# Mutating a minibinder against a PIN domain protein

The target was a PIN domain protein from the Terrabacteria group: MRVLLDTHTFLWAVLEPEKLSRKALKLLQNPETQIVLSSVSALEIATRYRLGRLAHAKSVVQAYGKAVDGLQAEELEVSRAHALKAGLWEVAHRDPFDRLLAAQADLEGLPLLTNDPAFAQFPIQVWW

The starting minibinder had 74 residues: EEEEEEETEEERKKRERRRLRKEARELREQMLELYLAGIQAMRKGDPEGTKKYFFEFLQKFFKLLKVENELAEL

In silico complex, binder last:
Amino acid sequence: MRVLLDTHTFLWAVLEPEKLSRKALKLLQNPETQIVLSSVSALEIATRYRLGRLAHAKSVVQAYGKAVDGLQAEELEVSRAHALKAGLWEVAHRDPFDRLLAAQADLEGLPLLTNDPAFAQFPIQVWW
Amino acid sequence: EEEEEEETEEERKKRERRRLRKEARELREQMLELYLAGIQAMRKGDPEGTKKYFFEFLQKFFKLLKVENELAEL
């Protein structure tokens, strides 16, 4: 079973697992779970770090590949379809990173693992 | 009376370097223990334990990188 992480879930899985719900932690530790990590999260992390808004994630920027390998994550690239859906979606939420993640979850048929209530605005399956 | 000598910045940095080096050593020891536990779980055919131990190993690795970054800034 495949599950897409939002960016904060990914960061918590690596840096602060105590912030994951018991259900989310069990899901991520289940060997039957294929963790999916979007290139959107790499962009979001790099961008927020450069802007000084994510200082605690310096190690993840330095060793992003180690995080991917350690989670045995499948990396999901952004397609034209993902980008166009995110940009054209008539949803009030304005964060382009969140819109892209939601578009990928929708088009790829993936549940999104997040506790962010903003994702309730999108017609996707949200788990936590 | 408040006559405690003010710690110099260099003395503070020395104390902080010592603290961080100790933390790094402890994290490396914990990482070895977790890695060996993960290998043992794998050999026993326990995939849930295997994933859990390597997941915890990954978390210690990133804590170690944080400590090393702090050391480099001192």

The site was largely helical, with nonpolar target residues such as Ala13, Val14, Ala67 and Leu71 alongside polar Gln29, Lys58 and Ser59. The binder's second helix lay across it, from Pro47 beside target Pro31 to Glu73, which formed a salt bridge with target Lys58.

All structures and binding effects described here were predicted, not measured. Each design was made by mutating the parent, the best binder up to that point, and was compared with it.

## Design 1: Arg59

Arginine in place of Gln59 was predicted to leave the binder far less able to bind. Glutamine had hydrogen-bonded to the backbone of target Ala13 and touched Val14 and Pro17. The variant could not be placed reliably, perhaps because a long, charged side chain suited this nonpolar patch poorly.

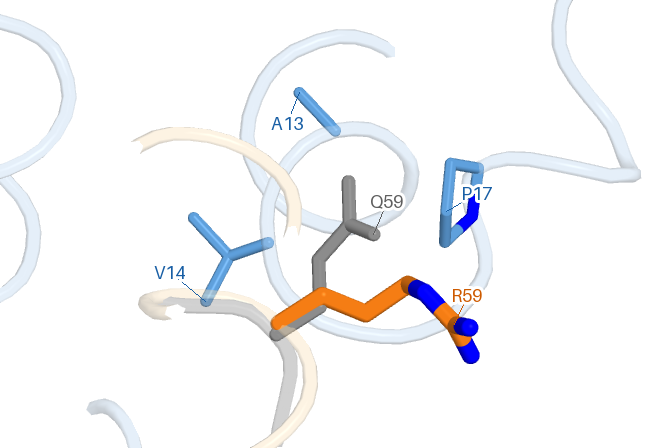
Arginine (orange) in place of Gln59 (gray), with target Ala13, Val14 and Pro17 in blue. Each close-up shows one of several predicted models, with close polar atoms joined by dashes; the text goes by what most predictions agree on, which may be fewer bonds.

## Design 2: Val47 and Val62

With valine in place of both Pro47 and Phe62, computed binding strength was far below the parent's. Pro47 had touched target Pro31, while Phe62 had nestled among target Val14, Leu15, Val60, Ala63 and their neighbours. No dependable complex emerged, plausibly owing to the lost ring, though neither mutation was tested alone.

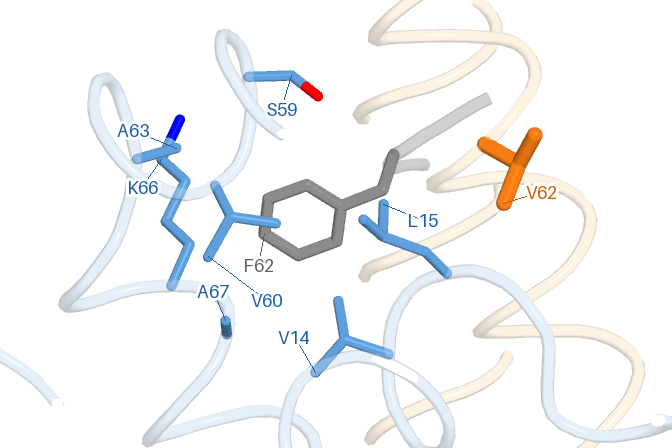
Valine in place of Phe62, with target Val14, Leu15, Val60 and Ala63.

## Design 3: Val59

With valine in place of Gln59, predicted binding went up. Valine gave up the hydrogen bond to target Ala13 but still touched Val14 and Pro17. Binder Leu58 also reached Val14, while binder Lys51 lost its bond to the backbone of target Leu28. A compact nonpolar group apparently suited the patch better than an amide. This design became the parent.

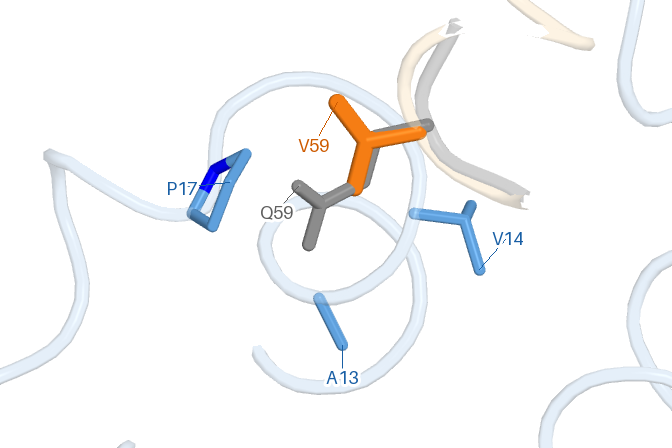
Valine in place of Gln59, with target Ala13, Val14 and Pro17.

## Design 4: Asn52

Relative to the parent, asparagine in place of Lys52 weakened the modelled association. Lysine had only grazed target Gln29, whereas asparagine rested against it, and binder Lys51 regained its bond to target Leu28. These gains did not explain the decline.

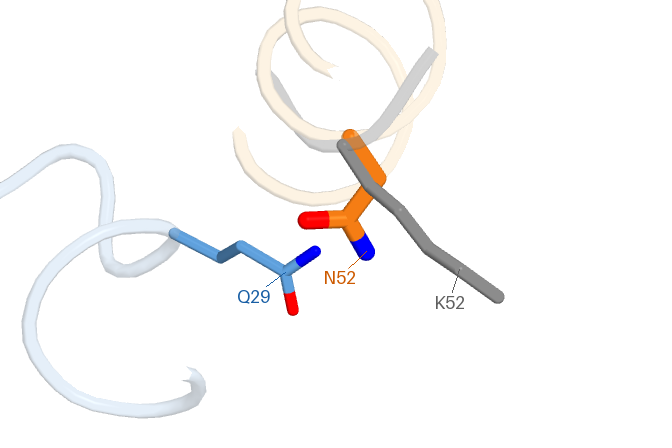
Asparagine in place of Lys52, with target Gln29.

## Design 5: Val47, Phe51 and Asp73

For valine in place of Pro47, phenylalanine in place of Lys51 and aspartate in place of Glu73, the computed verdict was a greatly impaired binder. Val47 still touched target Pro31. Phe51 met target Pro31 and Gln72 but lost lysine's hydrogen bond to the Thr33 backbone, and the shorter Asp73 lost the salt bridge to target Lys58. Either polar loss could have contributed.

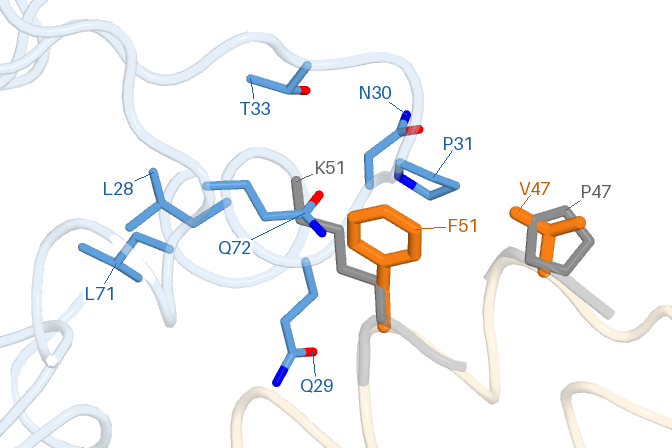
Phenylalanine in place of Lys51 and valine in place of Pro47, with target Gln29, Pro31, Thr33 and Gln72.

## Design 6: Glu58, Trp61 and Pro62

Glutamate in place of Leu58, tryptophan in place of Phe61 and proline in place of Phe62 were expected to leave the binder much less able to bind. It adopted a different position: Glu58 paired with target Arg22, Trp61 met Arg22 and Leu25, and Pro62 made no lasting contact. A charge in a nonpolar face and a proline within the helix probably both disfavored the old arrangement.

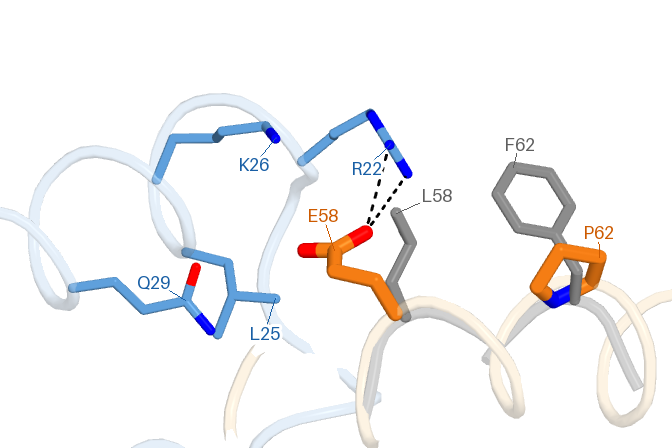
Proline in place of Phe62 and glutamate in place of Leu58, with the parent overlaid on the new pose near target Arg22 and Leu25.

## Design 7: Asn65

With asparagine in place of Leu65, predicted binding strength was far lower than the parent's. Leucine had leaned against target Ser59, and the variant found no convincing placement. That modest contact hardly explained so large a loss, although asparagine's poor helix propensity may have mattered.

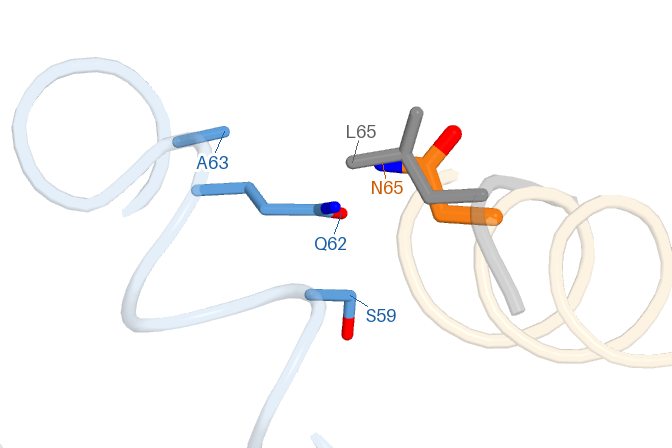
Asparagine in place of Leu65, with target Ser59, Gln62 and Ala63.

## Design 8: Gln55, Asn61 and Tyr73

With glutamine in place of Phe55, asparagine in place of Phe61 and tyrosine in place of Glu73, computed binding fell steeply. Phe55 had covered target Ala13, Leu25, Gln29 and Leu71, Phe61 had lain against target Lys66, and Glu73 had paired with target Lys58. The new complex was uncertain, and no single mutation could be blamed.

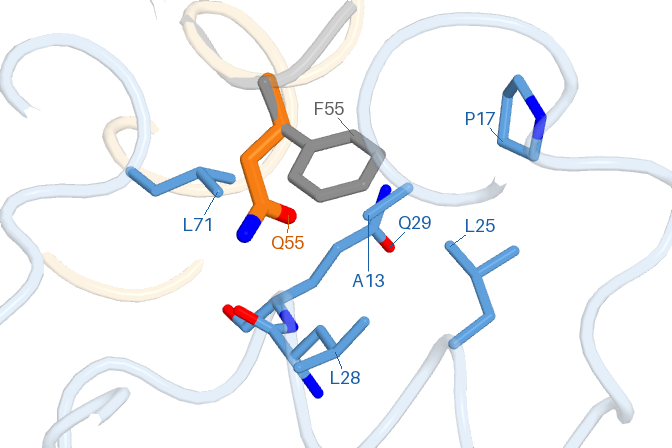
Glutamine in place of Phe55, overlaid on the parent's pose near target Ala13, Leu25, Gln29 and Leu71.

## Design 9: Asn55, Tyr62 and Met73

Asparagine in place of Phe55, tyrosine in place of Phe62 and methionine in place of Glu73 greatly weakened the predicted association. No trustworthy arrangement was found. Together the mutations altered two broad nonpolar contacts and removed the charge facing target Lys58, any of which might have been costly.

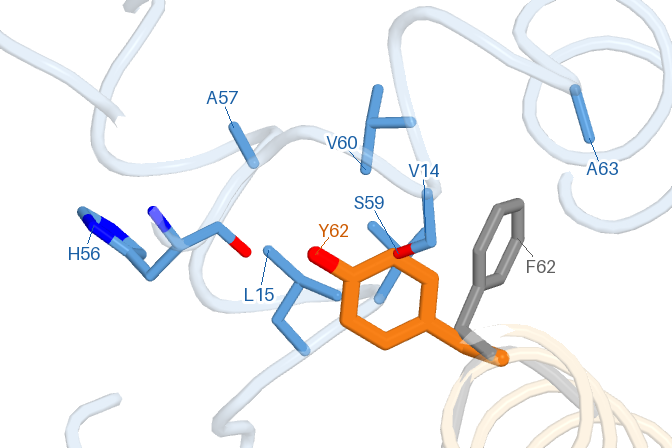
Tyrosine in place of Phe62, overlaid on the parent's pose near target Val14, Leu15, Ser59 and Val60.

## Design 10: Tyr65

For tyrosine in place of Leu65, the prediction was a severely impaired binder. Tyrosine kept the contact with target Ser59 and added Gln62 and Ala63. However, binder Leu58 and Val59 lost target Val14, and binder Asn69 lost target Lys58. The bulky ring may have disturbed the seating of the helix.

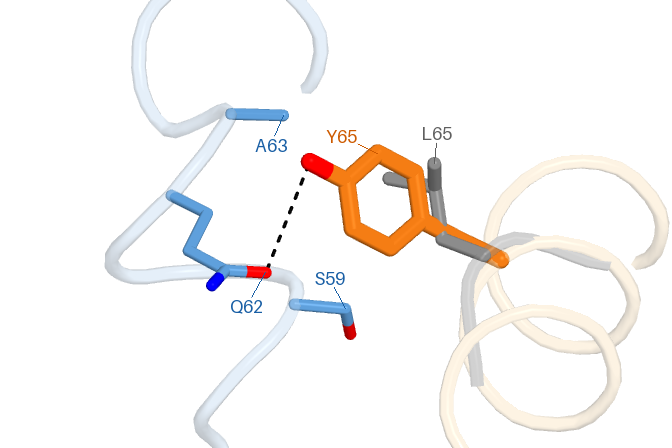
Tyrosine in place of Leu65, with target Ser59, Gln62 and Ala63.

## Design 11: Tyr59

Tyrosine in place of Val59 was predicted to leave the binder less able to bind. The ring touched target Leu15 and Pro17, but neither it nor binder Leu58 retained target Val14. This again suggested a preference for a compact side chain here.

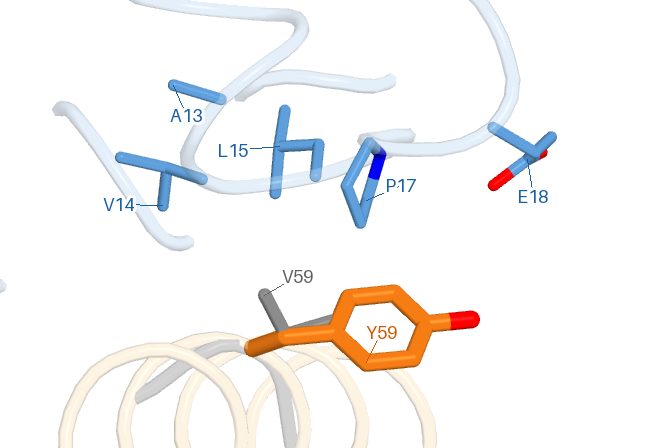
Tyrosine in place of Val59, with target Val14, Leu15 and Pro17.

## Design 12: Tyr59 and His69

With tyrosine in place of Val59 and histidine in place of Asn69, modelled binding strength was far below the parent's. Asn69 had touched target Lys58 and hydrogen-bonded to Gln62; the variant had no reliable placement. Since Tyr59 alone had cost less, histidine probably added to the damage.

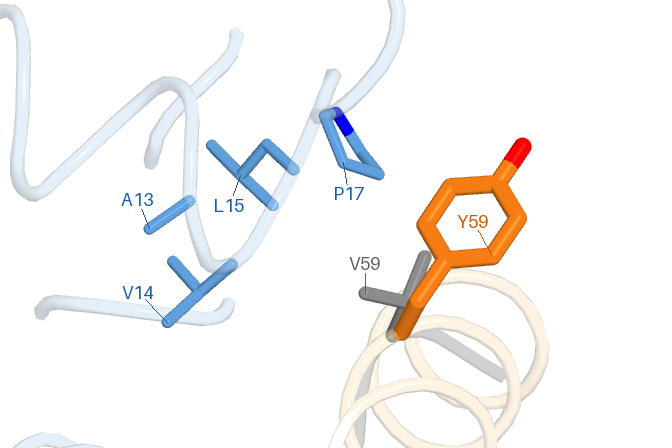
Tyrosine in place of Val59, with target Ala13, Val14, Leu15 and Pro17.

## Design 13: Tyr55 and Asn66

With tyrosine in place of Phe55 and asparagine in place of binder Lys66, predicted binding rose. Tyr55 kept the ring's contacts and added a hydrogen bond to the backbone of target Ala13. Asn66 bonded to target Ser59, where lysine had made no persistent contact. Either bond might have offset the reduced contact with target Val14 and Leu15. Both mutations joined Val59 in the new parent.

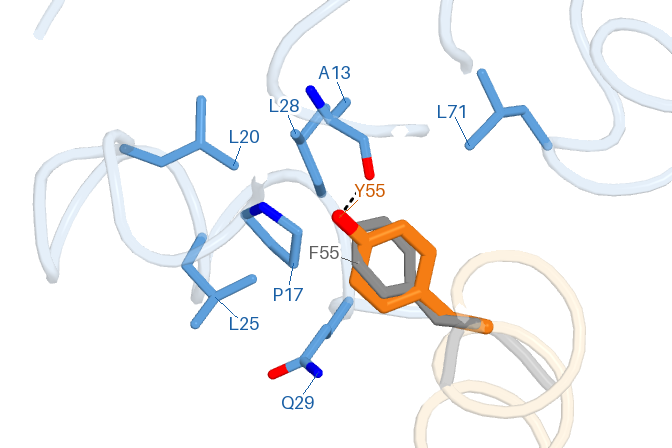
Tyrosine in place of Phe55, with target Ala13, Leu25, Gln29 and Leu71.

## Design 14: Tyr58 and Asp61

Relative to this parent, tyrosine in place of Leu58 and aspartate in place of Phe61 sharply weakened the computed association. Tyr58 touched target Lys66 and Gly70 but lost Leu71, and Asp61 formed a salt bridge with that same lysine. The charge pair apparently could not make up for the altered nonpolar packing.

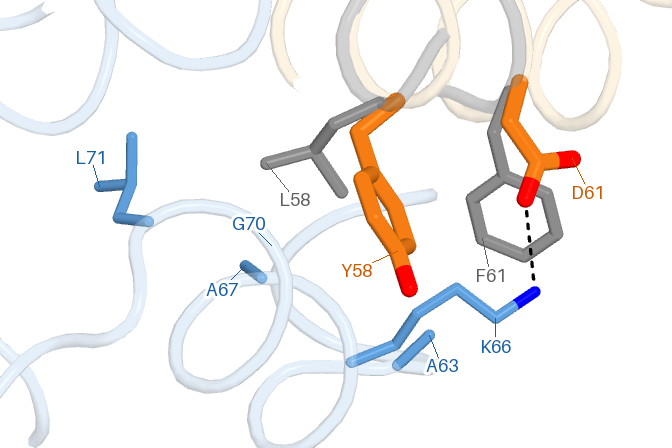
Tyrosine in place of Leu58 and aspartate in place of Phe61, with target Lys66, Gly70 and Leu71.

## Design 15: Ser52, Gly55 and Val58

For serine in place of Lys52, glycine in place of Tyr55 and valine in place of Leu58, the computed verdict was a much poorer binder. Side chains that had faced target Ala13, Gln29 and Leu71 were shortened or removed, and no credible complex resulted. Glycine may also have loosened the helix.

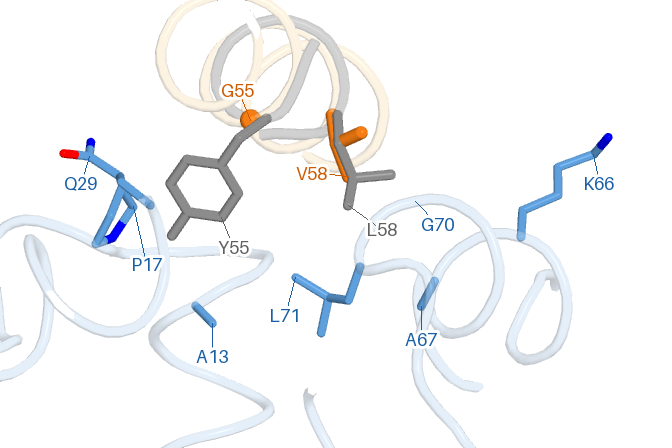
Glycine in place of Tyr55 and valine in place of Leu58, with target Ala13, Gln29, Gly70 and Leu71.

## Design 16: Asn55 and Leu62

Asparagine in place of Tyr55 and leucine in place of Phe62 were expected to leave the binder far less able to bind. Its position became uncertain. The smaller side chains probably could not cover the surfaces around target Leu25 and Val60 as the rings had, though their separate effects were unknown.

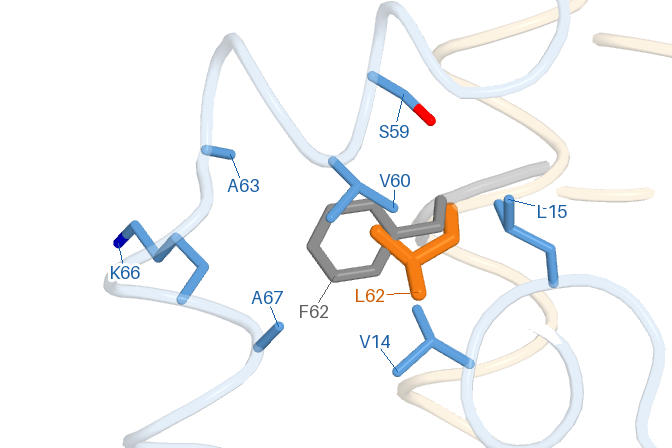
Leucine in place of Phe62, overlaid on the parent's pose near target Val14, Val60, Ala63 and Ala67.

## Design 17: Glu39, His55 and Tyr57

With glutamate in place of Ile39, histidine in place of Tyr55 and tyrosine in place of Phe57, predicted binding strength was higher than the parent's. His55 kept the bond to target Ala13 and added one to Gln29, while losing Leu25 and Leu71. Binder Lys52, Leu58 and Val59 gained contact with target Gln29, Lys66 and Val14, respectively. Positions 39 and 57 had no stable target contact before or after, but could have acted indirectly. All three mutations were carried forward.

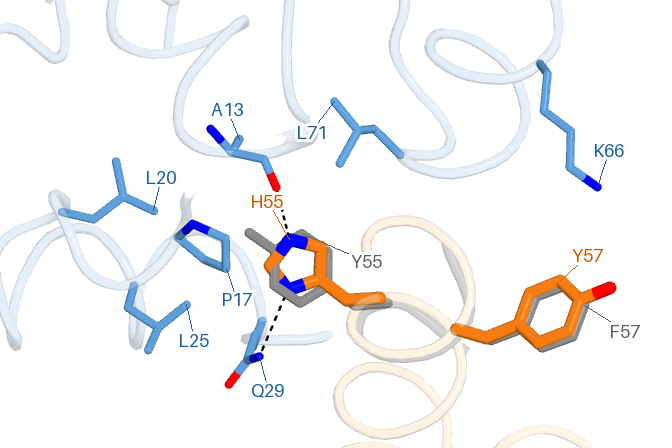
Histidine in place of Tyr55 and tyrosine in place of Phe57, with target Ala13, Leu25, Gln29 and Leu71.

## Design 18: Ile62

With isoleucine in place of Phe62, computed binding dropped sharply. The ring had sat among target Val14, Ser59, Val60, Ala63, Lys66 and Ala67, and without it the binder could not be positioned reliably. Nonpolar character alone seemed insufficient here.

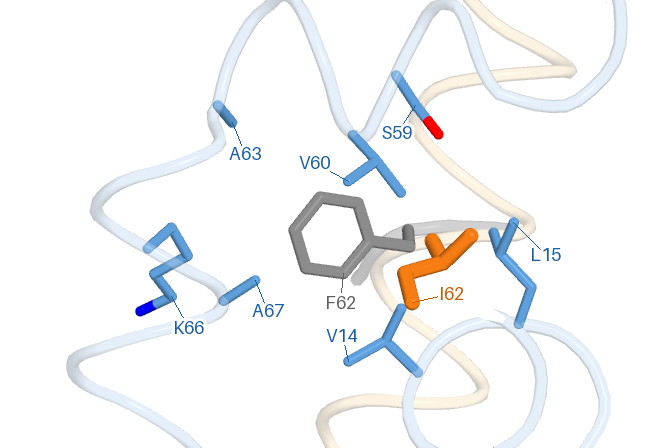
Isoleucine in place of Phe62, overlaid on the parent's pose near target Val14, Val60, Ala63 and Ala67.

## The final design

Design 17 was the best overall and was predicted to bind far better than the starting binder. It carried the mutations Glu39, His55, Tyr57, Val59 and Asn66: EEEEEEETEEERKKRERRRLRKEARELREQMLELYLAGEQAMRKGDPEGTKKYFHEYLVKFFKLLNVENELAEL

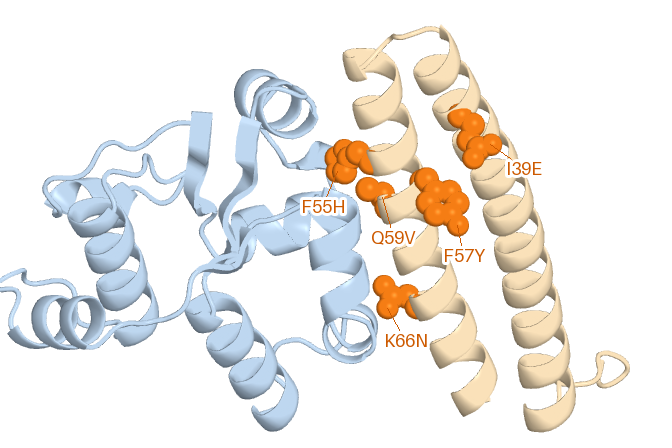
The final complex, with the target pale blue, the binder pale orange and the mutated side chains as orange spheres.

## What the target wanted from a binder

The predictions favored a helix with a nonpolar centre: phenylalanine at binder position 62, leucine at 65 and a compact residue such as valine at 59. Single mutations supported each choice. Leu58 and Phe61 also appeared worth keeping, although they were changed only in combinations.

Around this centre, the favored designs had an aromatic ring at 55 able to hydrogen-bond to the backbone of target Ala13. They also held Lys51 and Lys52 near target Gln29, asparagines at 66 and 69 for target Ser59 and Gln62, and Glu73 for target Lys58. Of these, only Lys52 was tested in isolation.

The predictions disfavored long or bulky residues at 59, asparagine or tyrosine at 65, and every design that removed the ring at 55 or replaced Phe62. A new local contact was no guarantee of better predicted binding, especially when it came at the expense of existing nonpolar packing.